The binder covered a largely helical patch of (S)-hydroxynitrile lyase from Pentapetalae, together with an adjoining strand and loops. It was a nanobody of 118 residues, numbered here sequentially, like the target, rather than by an antibody scheme. All structures and binding effects below were computed predictions, not experimental findings.

Target sequence: MSTEKLIDRKHYVLVHGACHGAWCWYKVKPLLESSGHLVTVLDLAACGTNLKKIEDVNTISEYSEPLLQLMATIPPNEKVILVGHSLGGLNIALAMEQFPEKVAVGVFLTAFVPDTEHDTSYVMEKNLELAKTLLRPGSLFMEDLTQQKSLFSKQGYGSVPSAFIVCNDDLAIPLKFQHWMIQNAGINDVFEIKGADHMAMLCKPQELCDFLNQLAMKS

Starting binder: QVQLVESGGGLVQAGGSLRLSCAASGSTLSIYFVGWYRQAPGKQRDFLAVILTNGFTIYADSVKGRFTISRDNAKNTAYLQMNSLKVEDTAVYYCAAENPNEIGDDYWGQGTQVTVSS

In silico complex, binder last:
């Protein structure tokens, strides 16, 4: 009887967008696990079951603290695939900046994608009204982002491979804005889900997982 | 204001090819994203392909490998080469000049009919 080793087990870390929590991945997590992958989901600060109070979350770093703490625990010889949805793009970008050696690829699922050439808030300011509607009420970290100059460096965040998954029916982050962010950040690994709205992990979970598995084969 | 005129549509048998053109006037096409879309009767308009201002191209999965978008800035014209056409490709095809710097500053052609017969 021949024994085949599990050769390409990957570790996915799935990061929710504004007003959501780890719950939003409930269809995707088991699909990726059934392909043999390790999947971690989490609640960002003051989201889902996280007990941090919203008034205590004033910076993007504080908002991202659960992700950054998780990243710190990853052994130095291991890499993860980070997936950020919507506003969660900023959170994974910060993790890529602080732990570039622990990230195989950052995957932006219809997500905000910062660049390394402009002020931290530049991408959010291109669609400021949308950015404001996606933030939690009472949070001040949007003001923090407008005052930050250089959170995302070429040597940190910019050194990590990135991919973008386009949701072509997304009414919250319109297709033209997704294309603009892809060009602005210089992302060349681009996948498109026909018929996906803003919540592709809910409406098109198998198609999303198919692309995530394709990315795992490359990394 | 940019005006767009599509041409090159028509009747073609399944497995055949067509090349659509999107000629621009009134402004230079090079400052826009140029997209191709299609709409079958009673359906929503579907995204097919876009060419960005830096030349990068993005395709919908349903047409990847069969369709090729390109642009000739000297002729102020964009193209959609459509190969291996299927009956389900039957639709009105539109090009759009999408201003990446201004939300809501998009221009559309009148459309050209493509009919694929079995």
């Amino acid at each position: 009887m021949s024994t085949e080793k599990l050769i390409d087990r990957k570790h996915y870390v799935l990061v929710h967008g504004a007003c959501h929590g780890a719950w939003c991945w409930y269809k995707v997590k088991p699909l990726l696990e059934s392909s043999g992958h390790l999947v971690t989901v989490l609640d960002l600060a003051a989201c889902g079951t996280n007990l941090k109070k919203i008034e205590d979350v004033n910076t993007i770093s504080e908002y991202s603290e659960p992700l950054l703490q998780l990243m710190a625990t990853i052994p130095p010889n291991e890499k993860v695939i980070l997936v950020g949805h919507s506003l969660g793009g900023l959170n994974i970008a910060l993790a890529m900046e602080q732990f570039p050696e622990k990230v195989a690829v950052g995957v932006f699922l219809t997500a905000f994608v910062p660049d390394t050439e402009h002020d931290t808030s530049y991408v959010m300011e291109k669609n400021l009204e949308l950015a404001k509607t996606l933030l939690r009420p009472g949070s001040l970290f949007m003001e923090d982002l407008t005052q930050q100059k250089s959170l995302f460096s070429k040597q940190g965040y910019g050194s990590v491979p990135s991919a973008f998954i386009v949701c072509n029916d997304d009414l919250a982050i319109p297709l033209k804005f997704q294309h603009w962010m892809i060009q602005n950040a210089g992302i060349n690994d681009v996948f498109e889900i026909k018929g996906a709205d803003h919540m592709a992990m809910l409406c098109k979970p198998q198609e999303l997982c198919d692309f995530l598995n394709q990315l795992a084969m490359k990394s | 204001q940019v005006q767009l005129v599509e041409s090159g549509g028509g009747l073609v048998q399944a497995g055949g090819s067509l090349r659509l053109s999107c000629a621009a006037s009134g402004s230079t096409l090079s400052i826009y994203f140029v997209g191709w879309y299609r709409q079958a009767p009673g359906k929503q308009r579907d995204f097919l392909a876009v060419i960005l201002t830096n030349g990068f191209t993005i395709y919908a999965d349903s047409v990847k490998g069969r369709f090729t978008i390109s642009r000739d800035n000297a002729k102020n014209t964009a193209y959609l080469q459509m190969n291996s056409l299927k009956v389900e490709d039957t639709a009105v095809y539109y090009c759009a000049a999408e201003n990446p710097n201004e939300i809501g500053d998009d221009y559309w052609g009148q459309g050209t009919q493509v009919t694929v017969s079995s």

At the outset, the binder's Phe33 (CDR1), Phe47 (framework) and CDR2 residues surrounded the target's helical Leu175, His179, Trp180, Ile182 and Gln183, with CDR2 extending to Asn188 and Val190. CDR3 engaged target Lys176, and framework Asp46 formed a salt bridge with target Lys194.

## Candidate 1

The first binder changes were Y59H in CDR2 and N99D, N101D and I103L in CDR3. Tyr59 had grazed target Glu192, Asn99 had a backbone hydrogen bond with target Lys176, Asn101 had brushed target Lys126 and Trp180, and Ile103 had no lasting contact.

Taken as a whole, the variant was predicted to bind more tightly than the starting design and became the running best. Asp101 formed a salt bridge with target Lys126, Asp99 kept the backbone bond, and His59 and Leu103 made no consistent contact. Negative charge near two lysines plausibly helped, although no change was isolated.

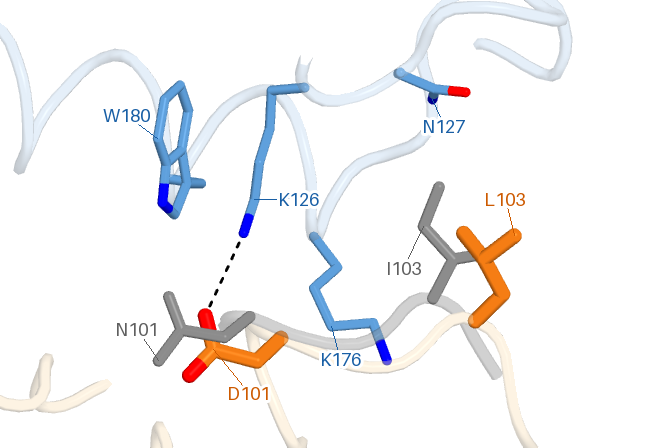
I103L and N101D near target Lys126, Asn127, Lys176 and Trp180, with old side chains gray, new ones orange and target residues blue. Only one of the repeated predictions is pictured each time, with dashes for its possible hydrogen bonds; only those that persist from model to model count as bonds in the text.

## Candidate 2

L52M replaced a CDR2 leucine that lay against target His179 and Gln183. Applied to this binder, it yielded looser predicted binding and was dropped. Met52 kept both contacts and also reached target Ile182, so the contacts did not explain the loss. Ordering a more flexible side chain may have carried a cost.

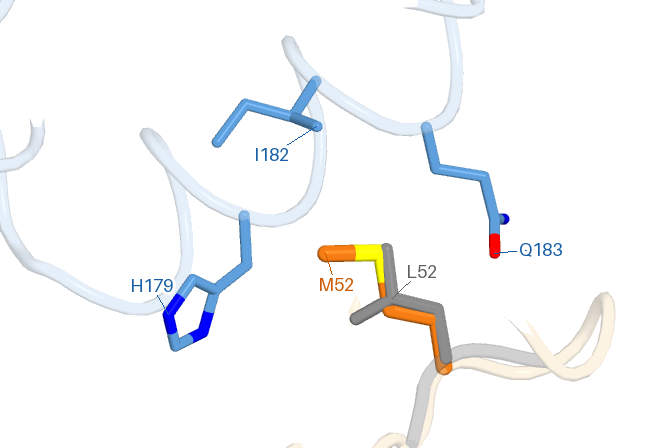
L52M beside target His179, Ile182 and Gln183.

## Candidate 3

L52Y, I58F, E98D and G104T came together. Leu52 had rested on target His179 and Gln183, Ile58 on target Ile182 and Val190, and Glu98 on target Lys176, which Gly104 only skimmed.

Predicted binding deteriorated sharply versus the running best, and no reliable binding geometry emerged. Two new rings may have crowded CDR2, but the CDR3 changes could equally have contributed.

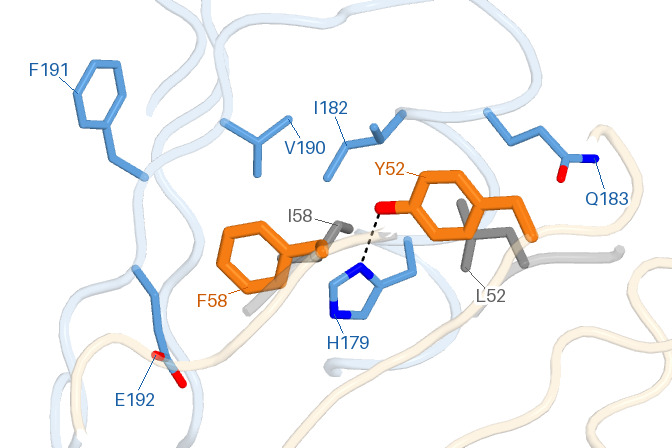
L52Y and I58F among target His179, Ile182, Gln183, Val190, Phe191 and Glu192.

## Candidate 4

N54Y and D101Q altered two polar contacts: Asn54 had lain against target Gln183 and shared a backbone hydrogen bond with it, while Asp101 had paired with target Lys126. The changes were expected to lower affinity greatly, and the binder's placement became uncertain. A bulky ring at 54, the lost charge at 101, or both may have been responsible.

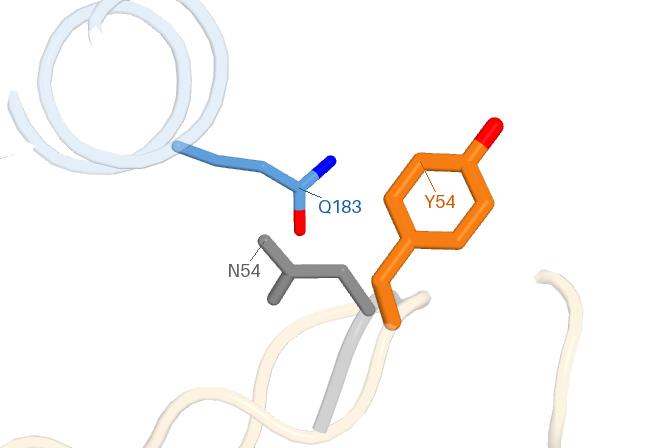
N54Y near target Gln183, with the variant overlaid on the earlier design's pose.

## Candidate 5

L52F and P100F put phenylalanines where Leu52 had met target His179 and Gln183 and where Pro100 had lightly touched target Lys126 and Trp180. The modelled binder was likely far looser than the running best and had no dependable pose. Losing proline's rigidity could have disordered CDR3, though its effect was inseparable from that of Phe52.

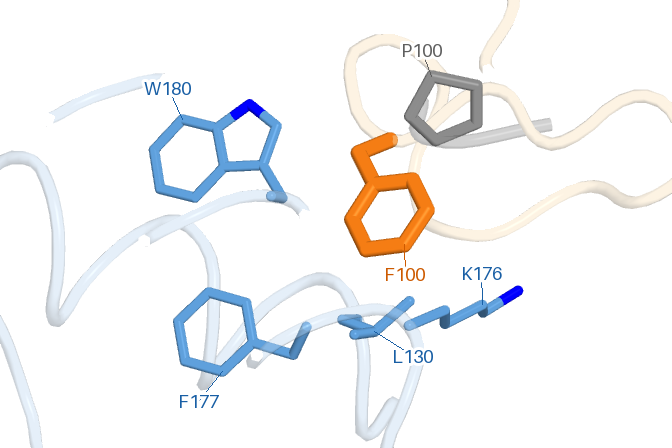
P100F with target Leu130, Lys176, Phe177 and Trp180.

## Candidate 6

L52R introduced a charge where leucine had contacted target His179 and Gln183. Taken alone, it was predicted to make binding much weaker than that of the running best. New contacts could not be assigned, but a long, charged side chain was probably costly to bury against the helix.

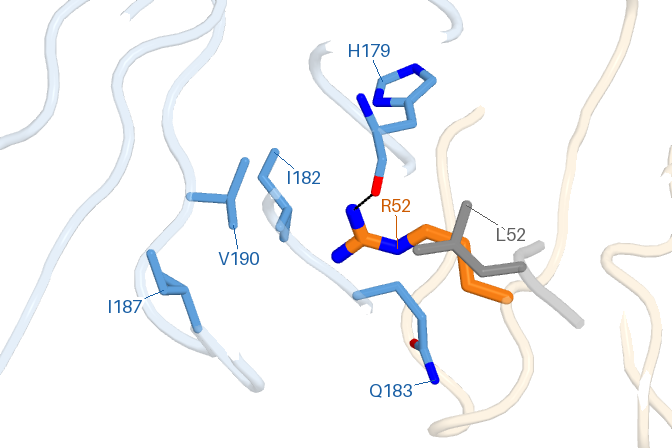
L52R amid target His179, Ile182, Gln183, Ile187 and Val190.

## Candidate 7

V50S and L52V shrank two CDR2 side chains that had both touched target His179, with Leu52 also meeting target Gln183. Together they yielded a far looser predicted binder with no well-defined position. The pair probably left too little nonpolar surface against the histidine ring.

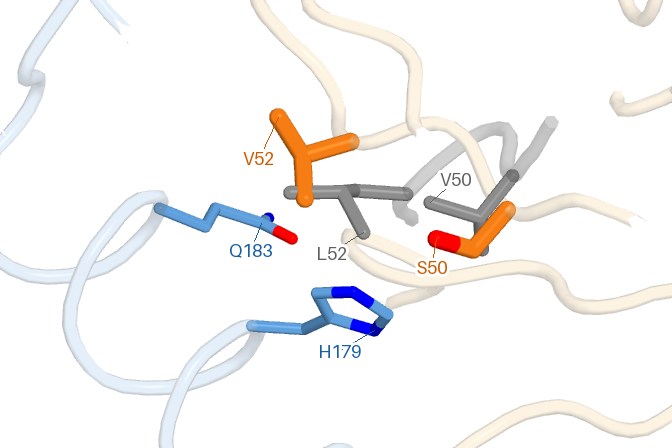
L52V and V50S facing target His179 and Gln183.

## Candidate 8

N54L replaced the asparagine that had contacted target Gln183 through packing and a backbone hydrogen bond. Computed binding fell steeply versus the running best, leaving no trustworthy pose. Asparagine readily adopts turn conformations that suit leucine and tyrosine less well, so a distorted CDR2 turn could account for both this result and candidate 4.

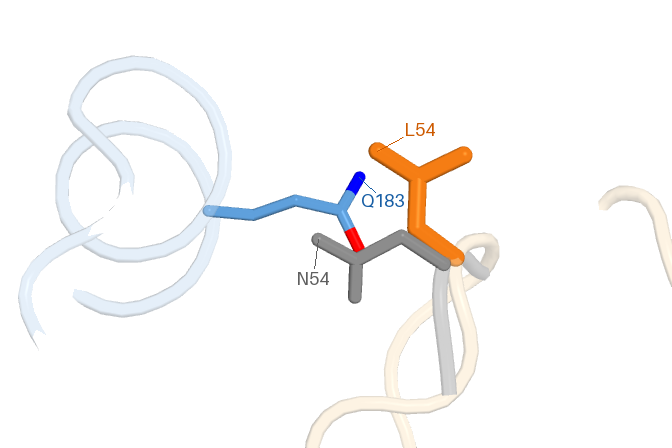
N54L next to target Gln183.

## Candidate 9

L52Y, T53M, F56H and D99Y were combined. Leu52 had adjoined target His179 and Gln183, Thr53 had hydrogen-bonded to that glutamine, Phe56 had covered target Ile182, Asn188 and Val190, and Asp99 had a backbone bond with target Lys176.

The set was expected to reduce affinity severely, and the interface could not be modelled reliably. Loss of the threonine hydroxyl and a more polar ring at 56 were among several possible causes.

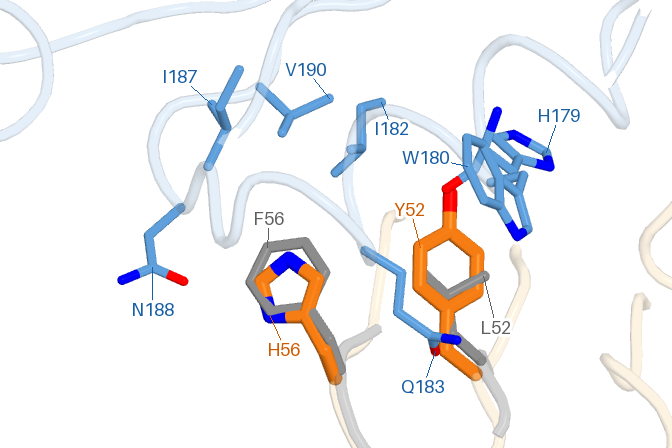
F56H and L52Y, superposed on the earlier design's pose, near target His179, Ile182, Gln183, Asn188 and Val190.

## Candidate 10

L52P exchanged the leucine lying on target His179 and Gln183 for proline. By prediction, the binder was likely much looser than the running best, with no settled orientation. Proline has a shorter reach and lacks a backbone amide hydrogen, so it may have disturbed both the contact and the shape of CDR2.

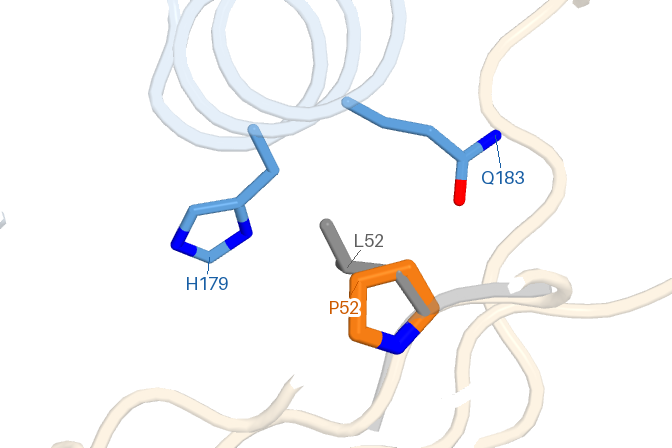
L52P, placed on the earlier design's pose, beside target His179 and Gln183.

## Candidate 11

F33M and F56R replaced two aromatic residues. Phe33 had sat against target His179, Trp180 and Gln183, and Phe56 against target Ile182, Asn188 and Val190. The variant was predicted to bind far less tightly than the running best and could not be positioned with confidence. At least one of these patches probably needed a broad, nonpolar ring.

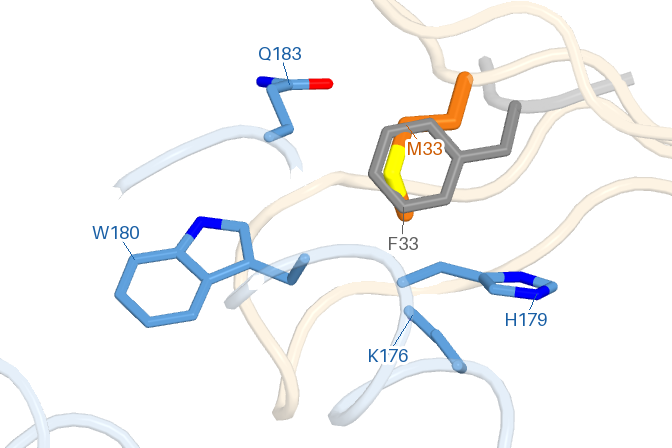
F33M with target Lys176, His179, Trp180 and Gln183.

## Candidate 12

E98R reversed the charge of a CDR3 residue that had leaned on target Lys176. In this binder it yielded much weaker predicted binding and no credible pose. Repulsion between the arginine and the lysine was a likely reason, perhaps compounded by added bulk.

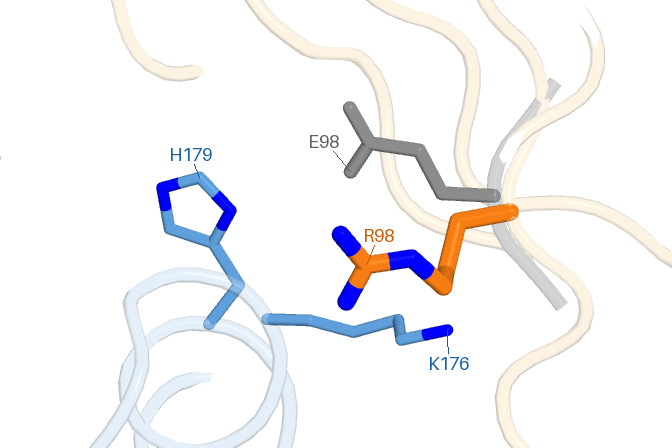
E98R, overlaid on the earlier design's pose, near target Lys176 and His179.

## Candidate 13

E102D shortened an acidic CDR3 residue that had a backbone hydrogen bond with target Lys176. Predicted binding improved over the running best, and the change was carried forward. Asp102 made the same bond, so its contacts did not explain the gain. The shorter side chain may have steadied the loop.

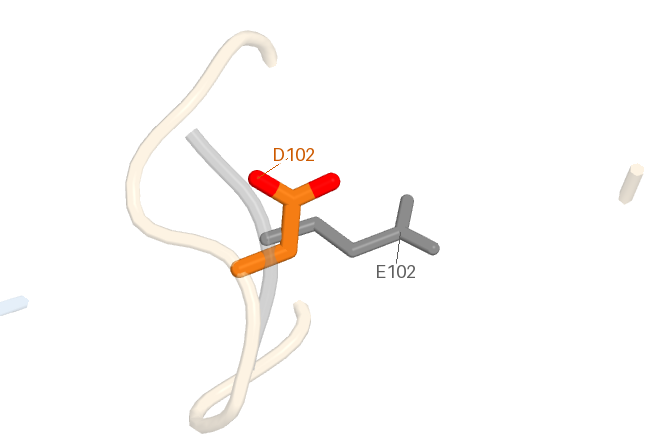
E102D, with no target residue near enough to be drawn.

## Candidate 14

L52V, I58D, G104Q and D105Y spanned two loops. Leu52 had touched target His179 and Gln183, and Ile58 target Val190. Gly104 had a backbone hydrogen bond with target Lys176, which Asp105 grazed.

These changes were expected to lower affinity substantially, and the bound arrangement was unresolved. Placing a carboxylate against the nonpolar valine was one plausible cause among the four.

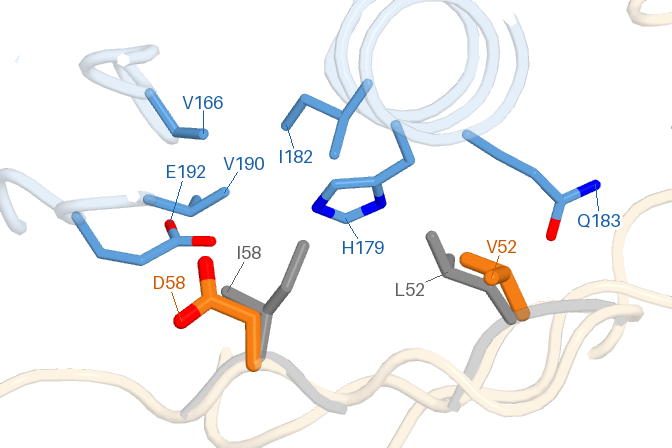
I58D and L52V, set on the earlier design's pose, with target Val166, His179, Ile182, Gln183, Val190 and Glu192.

## Candidate 15

V50Q and L52Y enlarged two residues that had rested on target His179, Leu52 also touching target Gln183. The modelled binder was likely on par with the running best, which stayed in place.

The pose shifted. Gln50 only brushed target His179, while Tyr52 lay against target Val166, His179, Val190 and Glu192 and hydrogen-bonded to the histidine and glutamate. Binder Phe33 traded target Trp180 for Ile182, and binder Asn54 gained contact with target Asn188 and a hydrogen bond to the Val190 backbone. Binder Asp46 and Phe47 lost their contacts with target Lys194 and Leu175, respectively. Gains and losses apparently balanced.

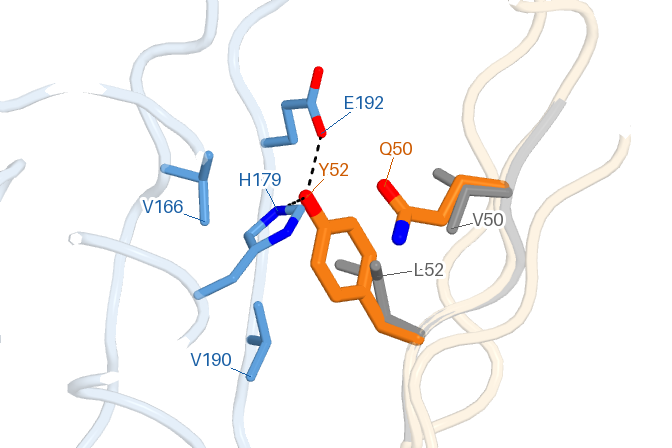
L52Y and V50Q near target Val166, His179, Val190 and Glu192, with the old binder overlaid on the new pose.

## Candidate 16

F33W, L52R, D101N and L103Y were made together. Phe33 and Leu52 had shared target His179 and Gln183, with Phe33 also on target Trp180. Asp101 had paired with target Lys126, and Leu103 by now lay against target Asn127, Lys176 and Phe177.

The variant was predicted to bind much more weakly than the running best, without a reliable pose. L52R had been damaging alone and may have sufficed, leaving the other changes unjudged.

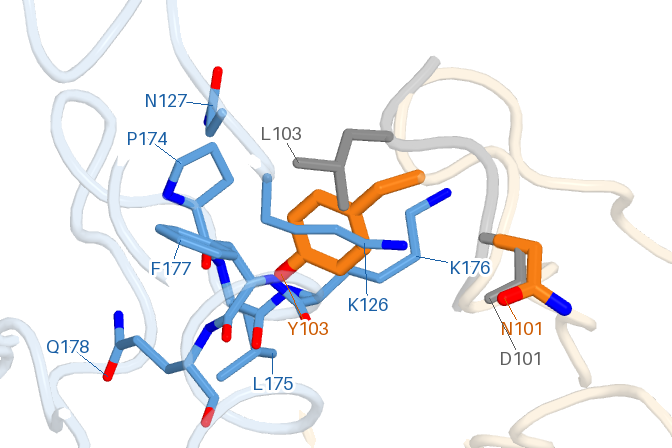
L103Y and D101N, superposed on the earlier design's pose, near target Lys126, Asn127, Lys176 and Phe177.

## Candidate 17

G104D and D105L moved a CDR3 negative charge back one position and added a leucine. Gly104 had a backbone hydrogen bond with target Lys176, which Asp105 touched only lightly. Predicted binding improved over the running best, and both changes were kept.

Leu105 now made the backbone bond, and Asp104 the glancing contact. Binder Ile58 gained packing against target His179 and Ile182, and binder Asp61 exchanged contact with target Phe211 for a backbone bond with target Glu192. Binder Phe47 lost contact with that glutamate, and Asp101 lost its salt bridge to target Lys126. Better seating on the helix may have outweighed these losses.

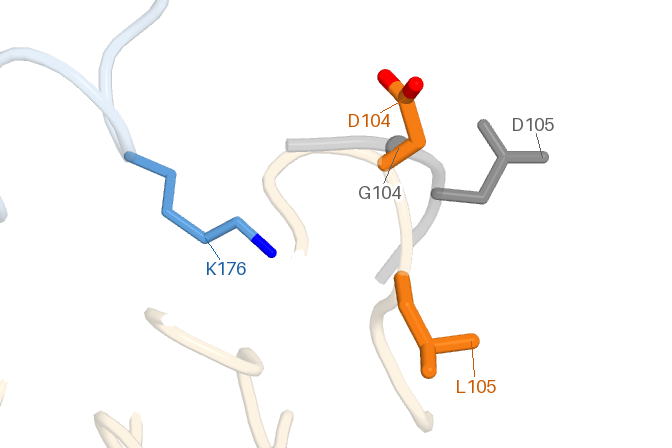
G104D and D105L beside target Lys176.

## Candidate 18

F33S, L52G, D102Q and L103P involved all three CDRs. Phe33 and Leu52 had covered target His179 and Gln183, with Phe33 also on target Trp180. Asp102 and Leu103 had backbone bonds with target Lys176, and Leu103 had nestled among target Lys126, Asn127, Lys176 and Phe177.

The set was expected to cut affinity sharply and gave no dependable complex. Stripping nonpolar cover from the helix and constraining CDR3 with proline could each have contributed.

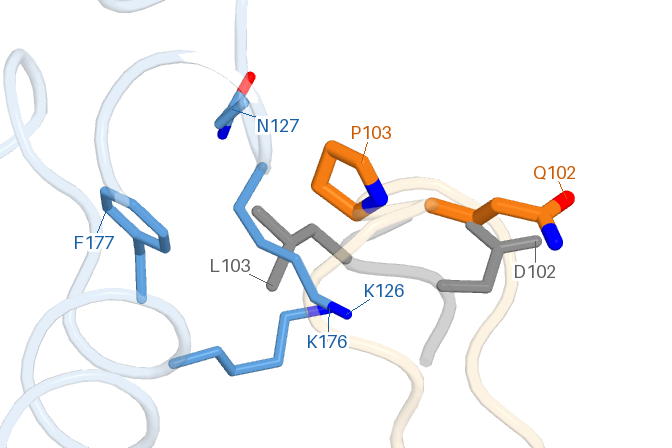
L103P and D102Q with target Lys126, Asn127, Lys176 and Phe177.

## The resulting design

Candidate 17 was the best overall, carrying Y59H, N99D, N101D, E102D, I103L, G104D and D105L. It was predicted to bind far better than the starting design, with a confidently modelled interface.

Final binder: QVQLVESGGGLVQAGGSLRLSCAASGSTLSIYFVGWYRQAPGKQRDFLAVILTNGFTIHADSVKGRFTISRDNAKNTAYLQMNSLKVEDTAVYYCAAEDPDDLDLDYWGQGTQVTVSS

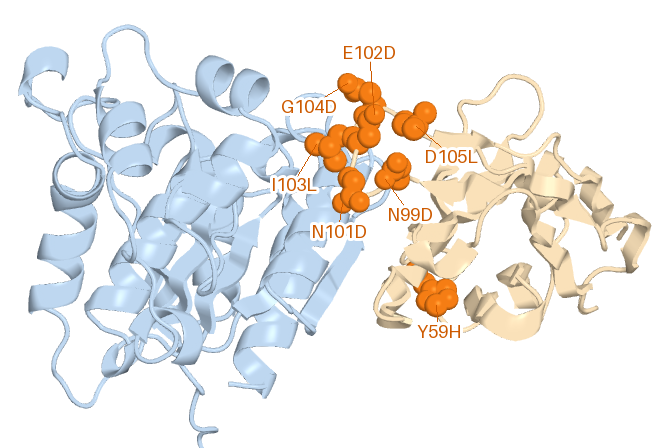
The whole final complex, with the target pale blue, the binder pale orange and side chains that differ from the start as orange spheres.

The predictions favored nonpolar cover over the target surface around His179, Ile182 and Val190, supplied by the binder's aromatic Phe33, Phe47 and Phe56 and aliphatic Val50, Leu52 and Ile58. Beside these, the small polar Thr53 and Asn54 hydrogen-bonded to target Gln183. Single changes supported Leu52 and Asn54, whereas the case for the others rested on contacts or combined changes.

Around target Lys176, the predictions favored an acidic CDR3, with Glu98 packed against the lysine, Asp106 forming a salt bridge, and backbone hydrogen bonds at binder positions 99, 102, 103 and 105. Aspartate was preferred to glutamate at 102, and Leu103 added packing that reached target Phe177. The salt bridge to target Lys126 appeared dispensable.

The predictions argued against arginine at binder positions 52 and 98, methionine or proline at 52, leucine at 54, and combinations that thinned the nonpolar cover. Tyrosine at 52 was tolerated only alongside Gln50 in a shifted pose, and brought no predicted gain.